Side-chain substitutions in a minibinder against an invasion associated locus B family protein

Target, the invasion associated locus B family protein from the Rhizobium/Agrobacterium group: MFGKNIKAAAAVALVSFVAQPSNVAAQTEAPAAAGNNAFSVNETHGDWIVLCSQAEAKQICLMTQQQRKNDTKQLVIAAEISTDQNDQIRGTIILPFGLQLAAGVTVQVDDGVVSNPSPFATCLPTGCIVQVLLDAPTLQTLRGGSNVKLVAKAHDSGQNVLLGLSLKGFSTALDRLVALSK

Starting binder: SSELFQEIKSFYEKLTGELKKNIKEVMGDPDKVREYYFALIQLYMELQDLYQDYQEDPGDDEELARERKEEIQKMLSNLEKMIEELLKKEA

Structure prediction before any mutation:
Amino acid sequence: MFGKNIKAAAAVALVSFVAQPSNVAAQTEAPAAAGNNAFSVNETHGDWIVLCSQAEAKQICLMTQQQRKNDTKQLVIAAEISTDQNDQIRGTIILPFGLQLAAGVTVQVDDGVVSNPSPFATCLPTGCIVQVLLDAPTLQTLRGGSNVKLVAKAHDSGQNVLLGLSLKGFSTALDRLVALSK
Amino acid sequence: SSELFQEIKSFYEKLTGELKKNIKEVMGDPDKVREYYFALIQLYMELQDLYQDYQEDPGDDEELARERKEEIQKMLSNLEKMIEELLKKEA
């Protein structure tokens, strides 16, 4: 089950984050052919990466974290936080296939309150999507926290699938995201 | 590994194909734009990581690793174009 793979996924994701910030941005690494010009901003904040893409005169930014299985390096969970058209903060989470979609996903910061289940919005070819609106009280809880625990249910067994995200660097990444989105 | 490459390539082909077929519907729905944008970014980062893995350790078959790095470069270039197109309507 995904729960016993949490440590492996976290280790893989941490390695991936470190490699990406030193970047494809063309210093001593592979040249532009490795995608060096995709991002106008590529900054590491702990376990979060702030990325911006340039579209005409507009810069579109997000902050993101990935977790991978240690042995296969398959993506386990990816999370993105960005601003929407109304300057509200939204989160998008990509979760693996094989979950009971009707059960949704609960979220808990550290030992805090367990959320009501958030519904799945859709599944894309890369995974199944949960979207959340992050209001100011929720963002303040995340800024003060260390870990996010997500719980879904496996389709076949009905057993809990435990997934995690790190909040290391979350507050500084969010400050940066907000500053870059204005 | 060869299985990871084929899996990521399969995700790439399905995601880009689905977006191209549905581009008008997607561009009319801000939630769908955000979902596809993040999915494209996620896939882009996975391909960058995979390219770096082959760069650091080509394994036993260096010619295969070279061929795969070339394929990854083409996929990254196409994703950059698709991300740019997707974001033109975000404004």
């Amino acid at each position: 089950m995904f729960g016993k793979n949490i440590k492996a996924a976290a280790a893989v994701a941490l390695v991936s984050f470190v490699a990406q910030p030193s970047n494809v941005a063309a210093q001593t690494e592979a040249p532009a052919a490795a995608g060096n010009n995709a991002f106008s901003v590529n900054e590491t904040h702990g376990d979060w990466i702030v990325l911006c893409s340039q579209a005409e005169a507009k810069q579109i930014c997000l902050m993101t974290q990935q977790q991978r299985k240690n042995d296969t390096k398959q993506l386990v969970i990816a999370a993105e936080i960005s601003t929407d058209q109304n300057d509200q903060i939204r989160g998008t989470i990509i979760l693996p296939f094989g979950l009971q979609l009707a059960a949704g996903v609960t979220v808990q910061v550290d030992d805090g309150v367990v959320s009501n289940p958030s519904p799945f919005a859709t599944c894309l070819p890369t995974g199944c999507i949960v979207q959340v609106l992050l209001d100011a009280p929720t963002l303040q809880t995340l800024r003060g926290g260390s870990n996010v625990k997500l719980v879904a249910k496996a389709h076949d067994s009905g057993q809990n699938v435990l997934l995690g995200l790190s909040l290391k660097g979350f507050s500084t990444a969010l400050d940066r995201l907000v500053a870059l989105s204005k | 590994s060869s299985e990871l490459f084929q899996e990521i390539k399969s995700f790439y082909e399905k995601l880009t194909g689905e977006l191209k077929k549905n581009i008008k519907e997607v561009m009319g729905d801000p939630d769908k734009v955000r979902e596809y944008y993040f999915a494209l970014i996620q896939l882009y980062m996975e391909l960058q990581d995979l390219y770096q893995d082959y760069q650091e350790d080509p394994g036993d078959d260096e010619e295969l690793a070279r061929e795969r790095k070339e394929e990854i470069q083409k996929m990254l270039s196409n994703l950059e174009k698709m991300i740019e197109e997707l974001l033109k309507k975000e404004a």

All structures and binding effects here were predicted from modelled interfaces, not measured.

Step 1. Tyrosine in place of binder Asp53 was predicted to leave affinity about where it started. This helix 2 aspartate had only grazed target Lys73, and the tyrosine found no steady partner, so the larger side chain apparently had little to work with.

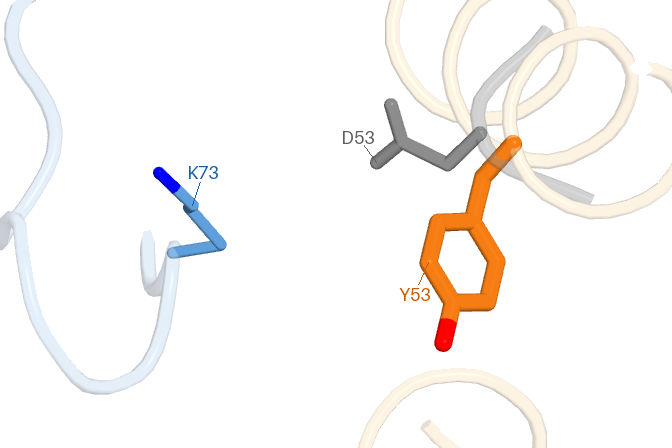
Tyrosine (orange) in place of binder Asp53 (gray), with target Lys73 (blue). The close-ups each come from a single predicted structure, whose polar contacts are dashed; the discussion ignores those that don't recur across predictions.

Step 2. With lysine in place of binder Glu46, modelled binding fell sharply. The helix 2 glutamate had rested against target Arg68 and Leu75 and formed a salt bridge with the arginine. Lysine lost those contacts and put a positive charge beside Arg68, probably turning attraction into repulsion.

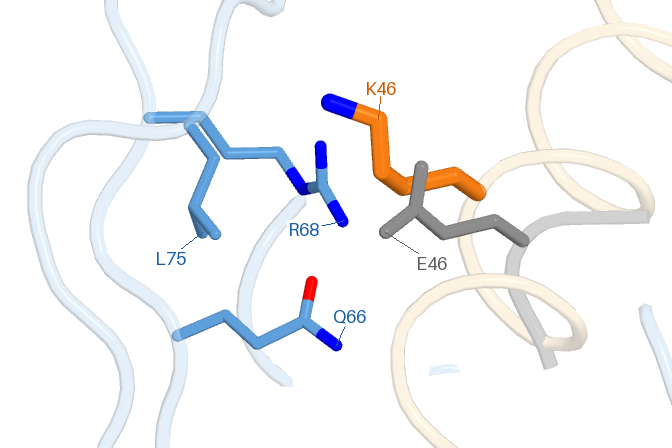
Lysine in place of binder Glu46, with target Gln66, Arg68 and Leu75.

Step 3. For leucine in place of both binder Tyr37 and Phe38, glutamate in place of Asp49 and lysine in place of Glu63, the predicted effect on binding was unfavorable. Leu37 lost the tyrosine's hydrogen bond to target Ser53 and its contacts with Ile60 and Leu62. Leu38 still met target Thr92 and Ile94 but no longer Ala78 or Ala79. Glu49 added a salt bridge to target Lys73, binder position 63 stayed outside the interface, and the pose shifted. Losing both rings was the likeliest cause, though no substitution was isolated.

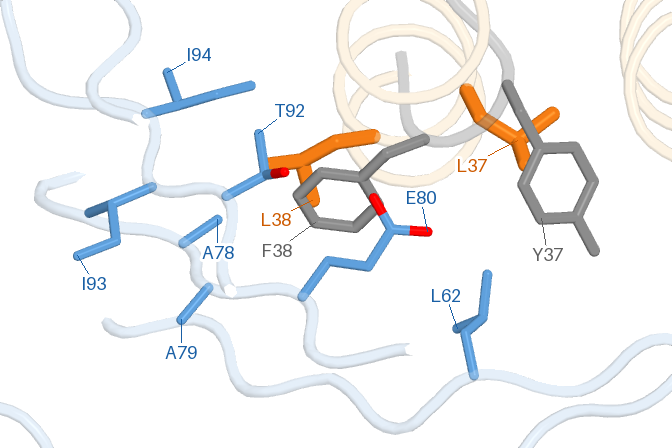
Leucines in place of binder Tyr37 and Phe38, with target Leu62, Ala78, Ala79, Glu80, Thr92 and Ile94.

Step 4. Consider phenylalanine in place of binder Met45: predicted affinity was lowered. From helix 2, methionine had reached target Leu51, Thr64 and Gln66, whereas the ring met Phe39 and Leu51. A flexible chain may have followed this strand surface better than a rigid ring could.

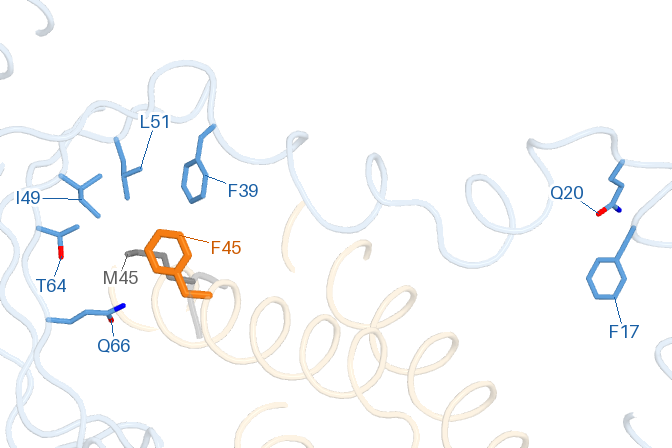
Phenylalanine in place of binder Met45, with target residues including Phe39, Leu51, Thr64 and Gln66.

Step 5. Methionine in place of binder Gln42 was predicted to roughly preserve affinity. It kept this helix 2 position's contacts with target Gln66, Leu75, Ala78 and Ile94 but lacked the hydrogen bond to Gln66, suggesting that the bond was dispensable.

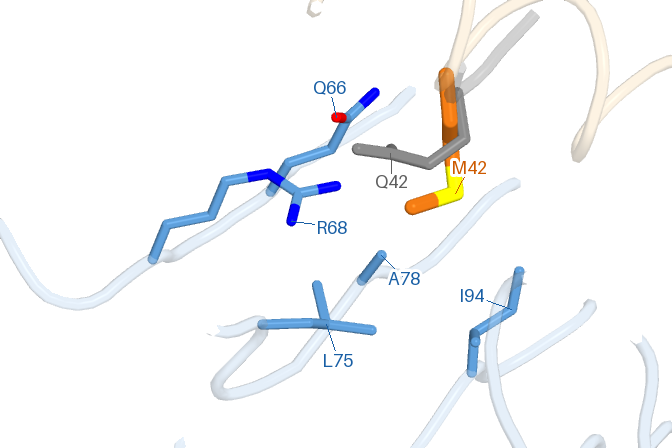
Methionine in place of binder Gln42, with target Gln66, Arg68, Leu75, Ala78 and Ile94.

Step 6. With serine in place of binder Glu35 and phenylalanine in place of Ile41, computed binding dropped steeply. Glu35 had lain against target Ile129 and hydrogen-bonded to Gln131, while Ile41 had touched target Phe39. The variant could not be placed reliably on the target, so there were no new contacts to explain the loss.

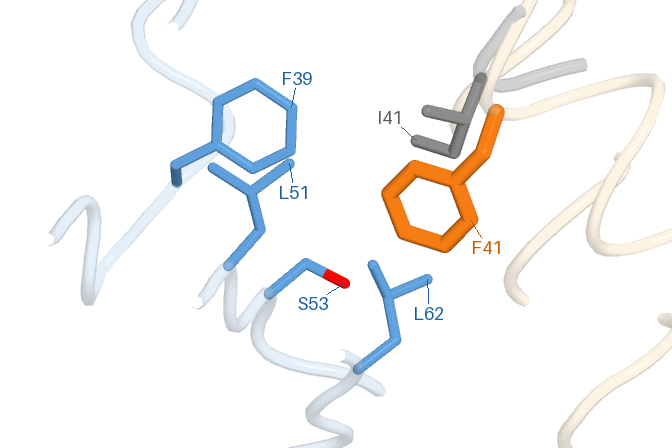
Phenylalanine in place of binder Ile41, with target Phe39, Leu51, Ser53 and Leu62.

Step 7. For tryptophan in place of binder Lys14, tyrosine in place of Leu15, threonine in place of Met45 and lysine in place of Gln52, the predicted effect was strongly unfavorable. In a shifted pose, both new helix 1 rings touched target Pro125, and binder position 52 still had no steady partner. Thr45 reached only target Phe39, giving up Leu51, Thr64 and Gln66. That loss plausibly contributed, but the other substitutions may have too.

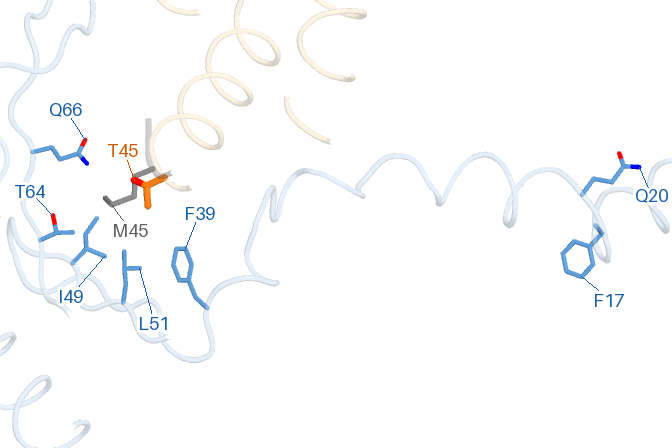
Threonine in place of binder Met45, with target residues including Phe39, Leu51, Thr64 and Gln66.

Step 8. Take valine in place of binder Gln42: predicted affinity was greatly raised, and this variant replaced the start as the best design so far. Valine kept target Gln66 and Leu75 but lost Ala78, Ile94 and the hydrogen bond, so the contacts alone did not explain the gain. Since methionine had been neutral, a compact shape probably mattered more than hydrophobicity alone.

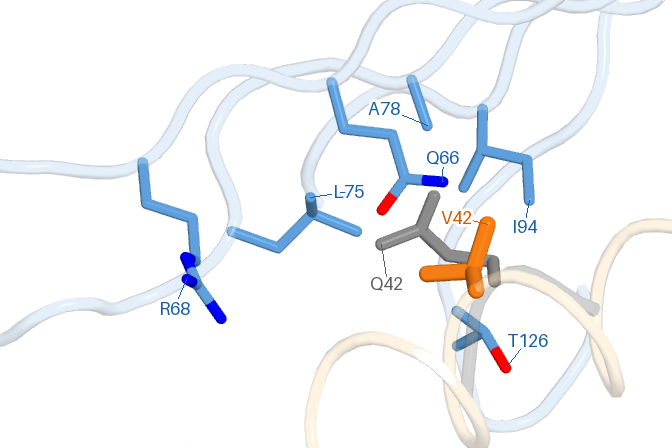
Valine in place of binder Gln42, with target Gln66, Leu75, Ala78, Ile94 and Thr126.

Step 9. Tyrosine in place of binder Val42, with asparagine in place of Lys88, was predicted to reduce affinity severely against the best design so far. Tyrosine added contacts with target Ala78, Ile94 and Thr126 and a hydrogen bond to Arg68, while binder position 88 only skimmed the target before and after. The ring may have crowded the site despite its extra contacts, although it was not tested alone. Val42 stayed.

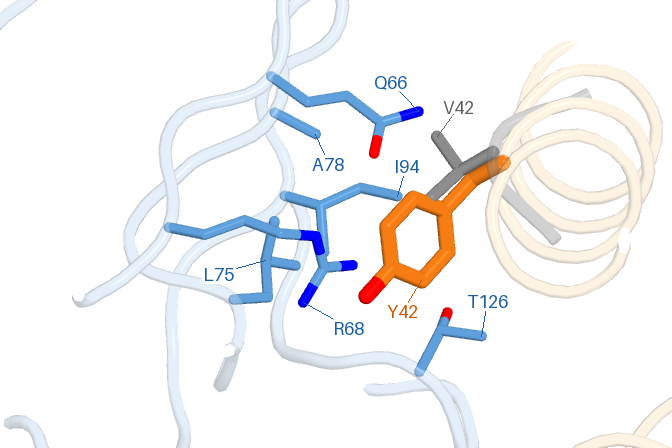
Tyrosine in place of binder Val42, with target Gln66, Arg68, Leu75, Ala78, Ile94 and Thr126.

Step 10. With histidine in place of binder Glu35 and alanine in place of Leu87, modelled binding moved upward, and both were carried forward. Histidine retained the contact with target Ile129 and the hydrogen bond to Gln131. On helix 3, alanine largely withdrew from target Ala55 and Ile60, while binder Leu15 settled against target Leu124 and Thr126. Better seating of helix 1 may have helped, but neither substitution could be credited separately.

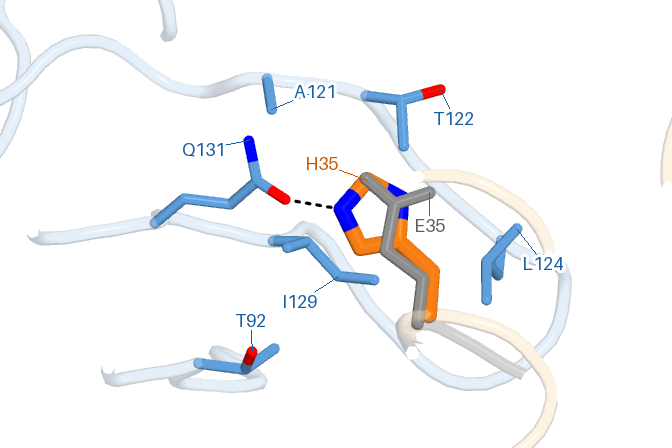
Histidine in place of binder Glu35, with target residues including Leu124, Ile129 and Gln131.

Step 11. For glutamine in place of binder Asp57 and aspartate in place of Glu84, the predicted effect was essentially null, and neither was kept. Loop position 57 had no lasting target contact, and either acid at position 84 merely brushed target Gln54, so there was probably little to gain or lose.

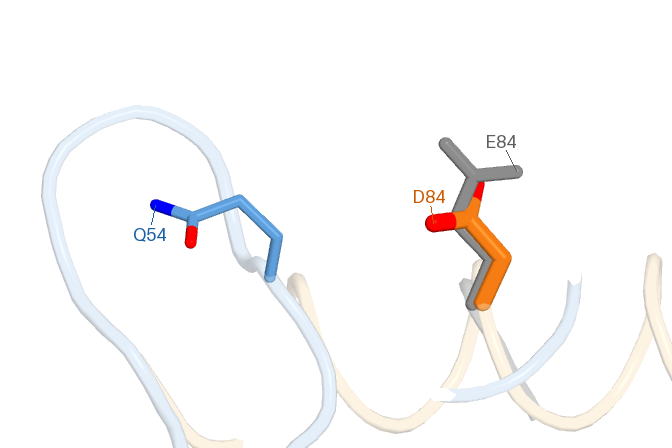
Aspartate in place of binder Glu84, with target Gln54.

Step 12. Consider arginine in place of binder Leu4 and phenylalanine in place of Ala87: predicted affinity was about unchanged, and the best design so far stood. The ring restored contact with target Ala55 and Ile60, while Arg4 kept target Lys73 but lost Gln74. The effects may have cancelled, or both may have been small.

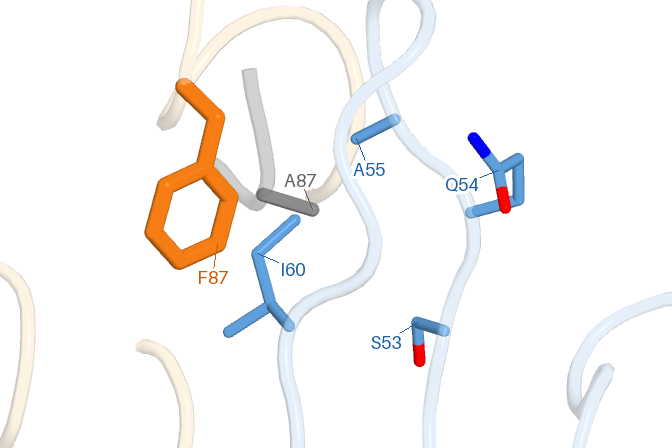
Phenylalanine in place of binder Ala87, with target Ser53, Gln54, Ala55 and Ile60.

Step 13. Leucine in place of binder Glu90 was predicted to leave affinity much the same and was not adopted at this step. Both side chains leaned on target Ile60 from the end of helix 3, so a more hydrophobic partner for it apparently added little by itself.

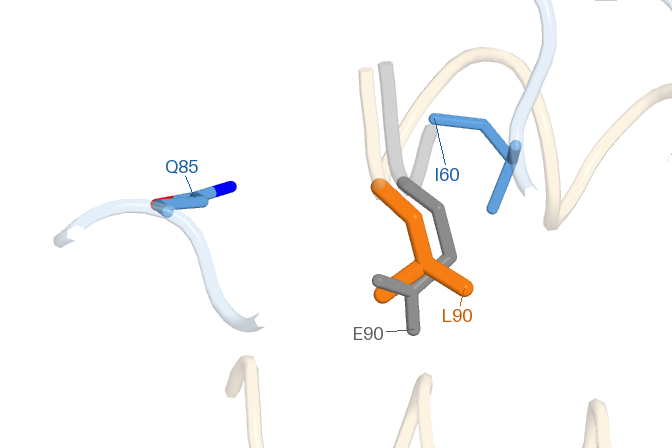
Leucine in place of binder Glu90, with target Ile60 and Gln85.

Step 14. With leucine in place of binder Glu18, tryptophan in place of Tyr37, lysine in place of Phe38 and histidine in place of Leu43, modelled binding fell far below that of the best design so far. The pose shifted, yet Leu18 still met target Pro125, Trp37 still hydrogen-bonded to target Ser53, and His43 still touched target Thr126. Lys38, however, traded the ring's patch of target Ala78, Ala79, Glu80, Thr92 and Ile94 for Leu62 and a hydrogen bond to Ser82. Uncovering that largely nonpolar patch was the most plausible of the possible causes.

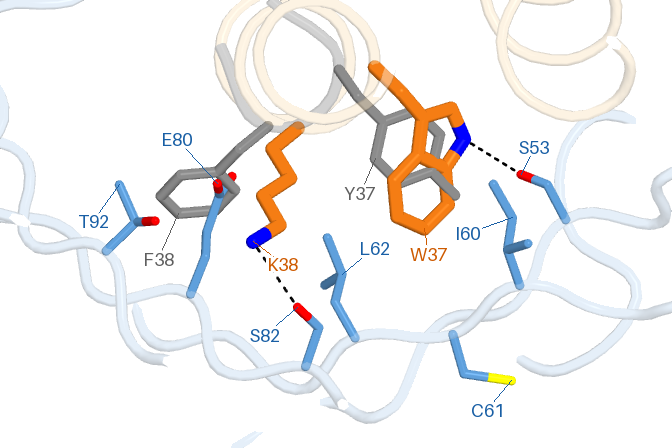
Tryptophan and lysine in place of binder Tyr37 and Phe38, with target Ser53, Ile60, Leu62, Glu80, Ser82 and Thr92.

Step 15. For arginine in place of binder Phe11, glutamate in place of His35, threonine in place of Leu43 and leucine in place of Glu90, the predicted effect was favorable, and all were kept. Phe11 and Leu43 had both rested on target Thr126, whereas their polar replacements made only glancing contact with that loop. Glu35 preserved the hydrogen bond to target Gln131. New backbone hydrogen bonds linked binder Leu90 to target Gln85 and binder Asp31 to target Gln131, and binder Lys88 gained a salt bridge with target Glu56. These links may explain the gain, which could not be assigned to one substitution.

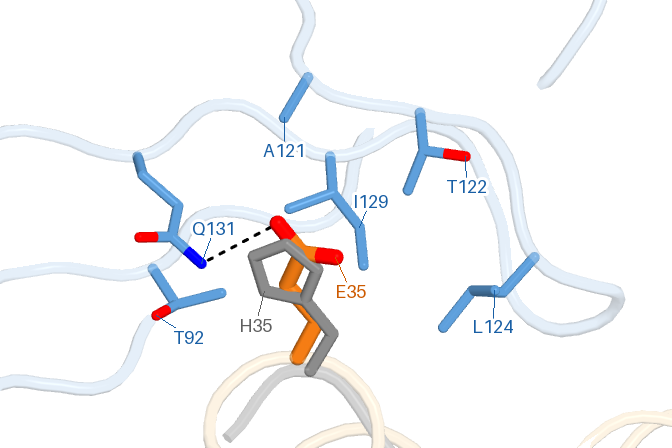
Glutamate in place of binder His35, with target residues including Leu124, Ile129 and Gln131.

The step 15 design was the best overall and was predicted to bind far better than the start, with a confidently modelled interface. It differed from the start by Arg11, Val42, Thr43, Ala87 and Leu90.

Final binder: SSELFQEIKSRYEKLTGELKKNIKEVMGDPDKVREYYFALIVTYMELQDLYQDYQEDPGDDEELARERKEEIQKMLSNLEKMIEELAKKLA

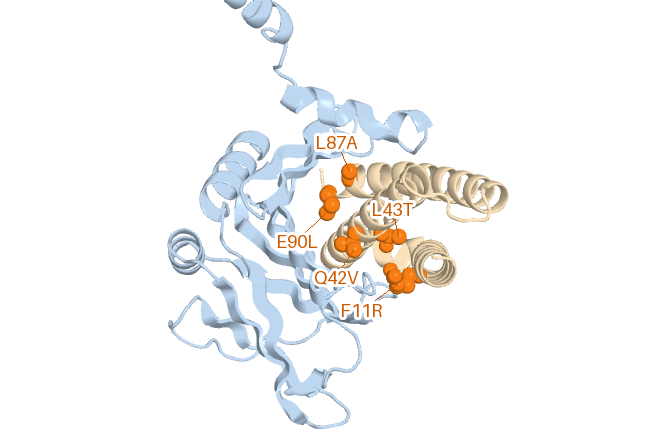
The final complex, with the target pale blue, the binder pale orange and the side chains that differ from the start as orange spheres.

Taken together, the predictions favored a binder whose helix 2 carried the interface across the target's strands. Single substitutions gave the clearest guidance: a compact valine at position 42 beside target Gln66, an acidic side chain at 46 facing target Arg68, and a flexible methionine at 45 against target Leu51. Grouped substitutions pointed less firmly to phenylalanine at 38 over the patch around target Ala78 and Ile94, a hydrogen-bonding aromatic at 37 near target Ser53, and glutamate or histidine at 35 to reach target Gln131. Binder positions 53, 57, 84, 87 and 90 appeared more tolerant.

The predictions disfavored a positive charge at binder position 46 and phenylalanine at 45. With less certainty, they also disfavored threonine at 45, a bulky ring at 42, and leucine or lysine at 38. Fit seemed to matter more than extra contacts or hydrogen bonds, most visibly at position 42.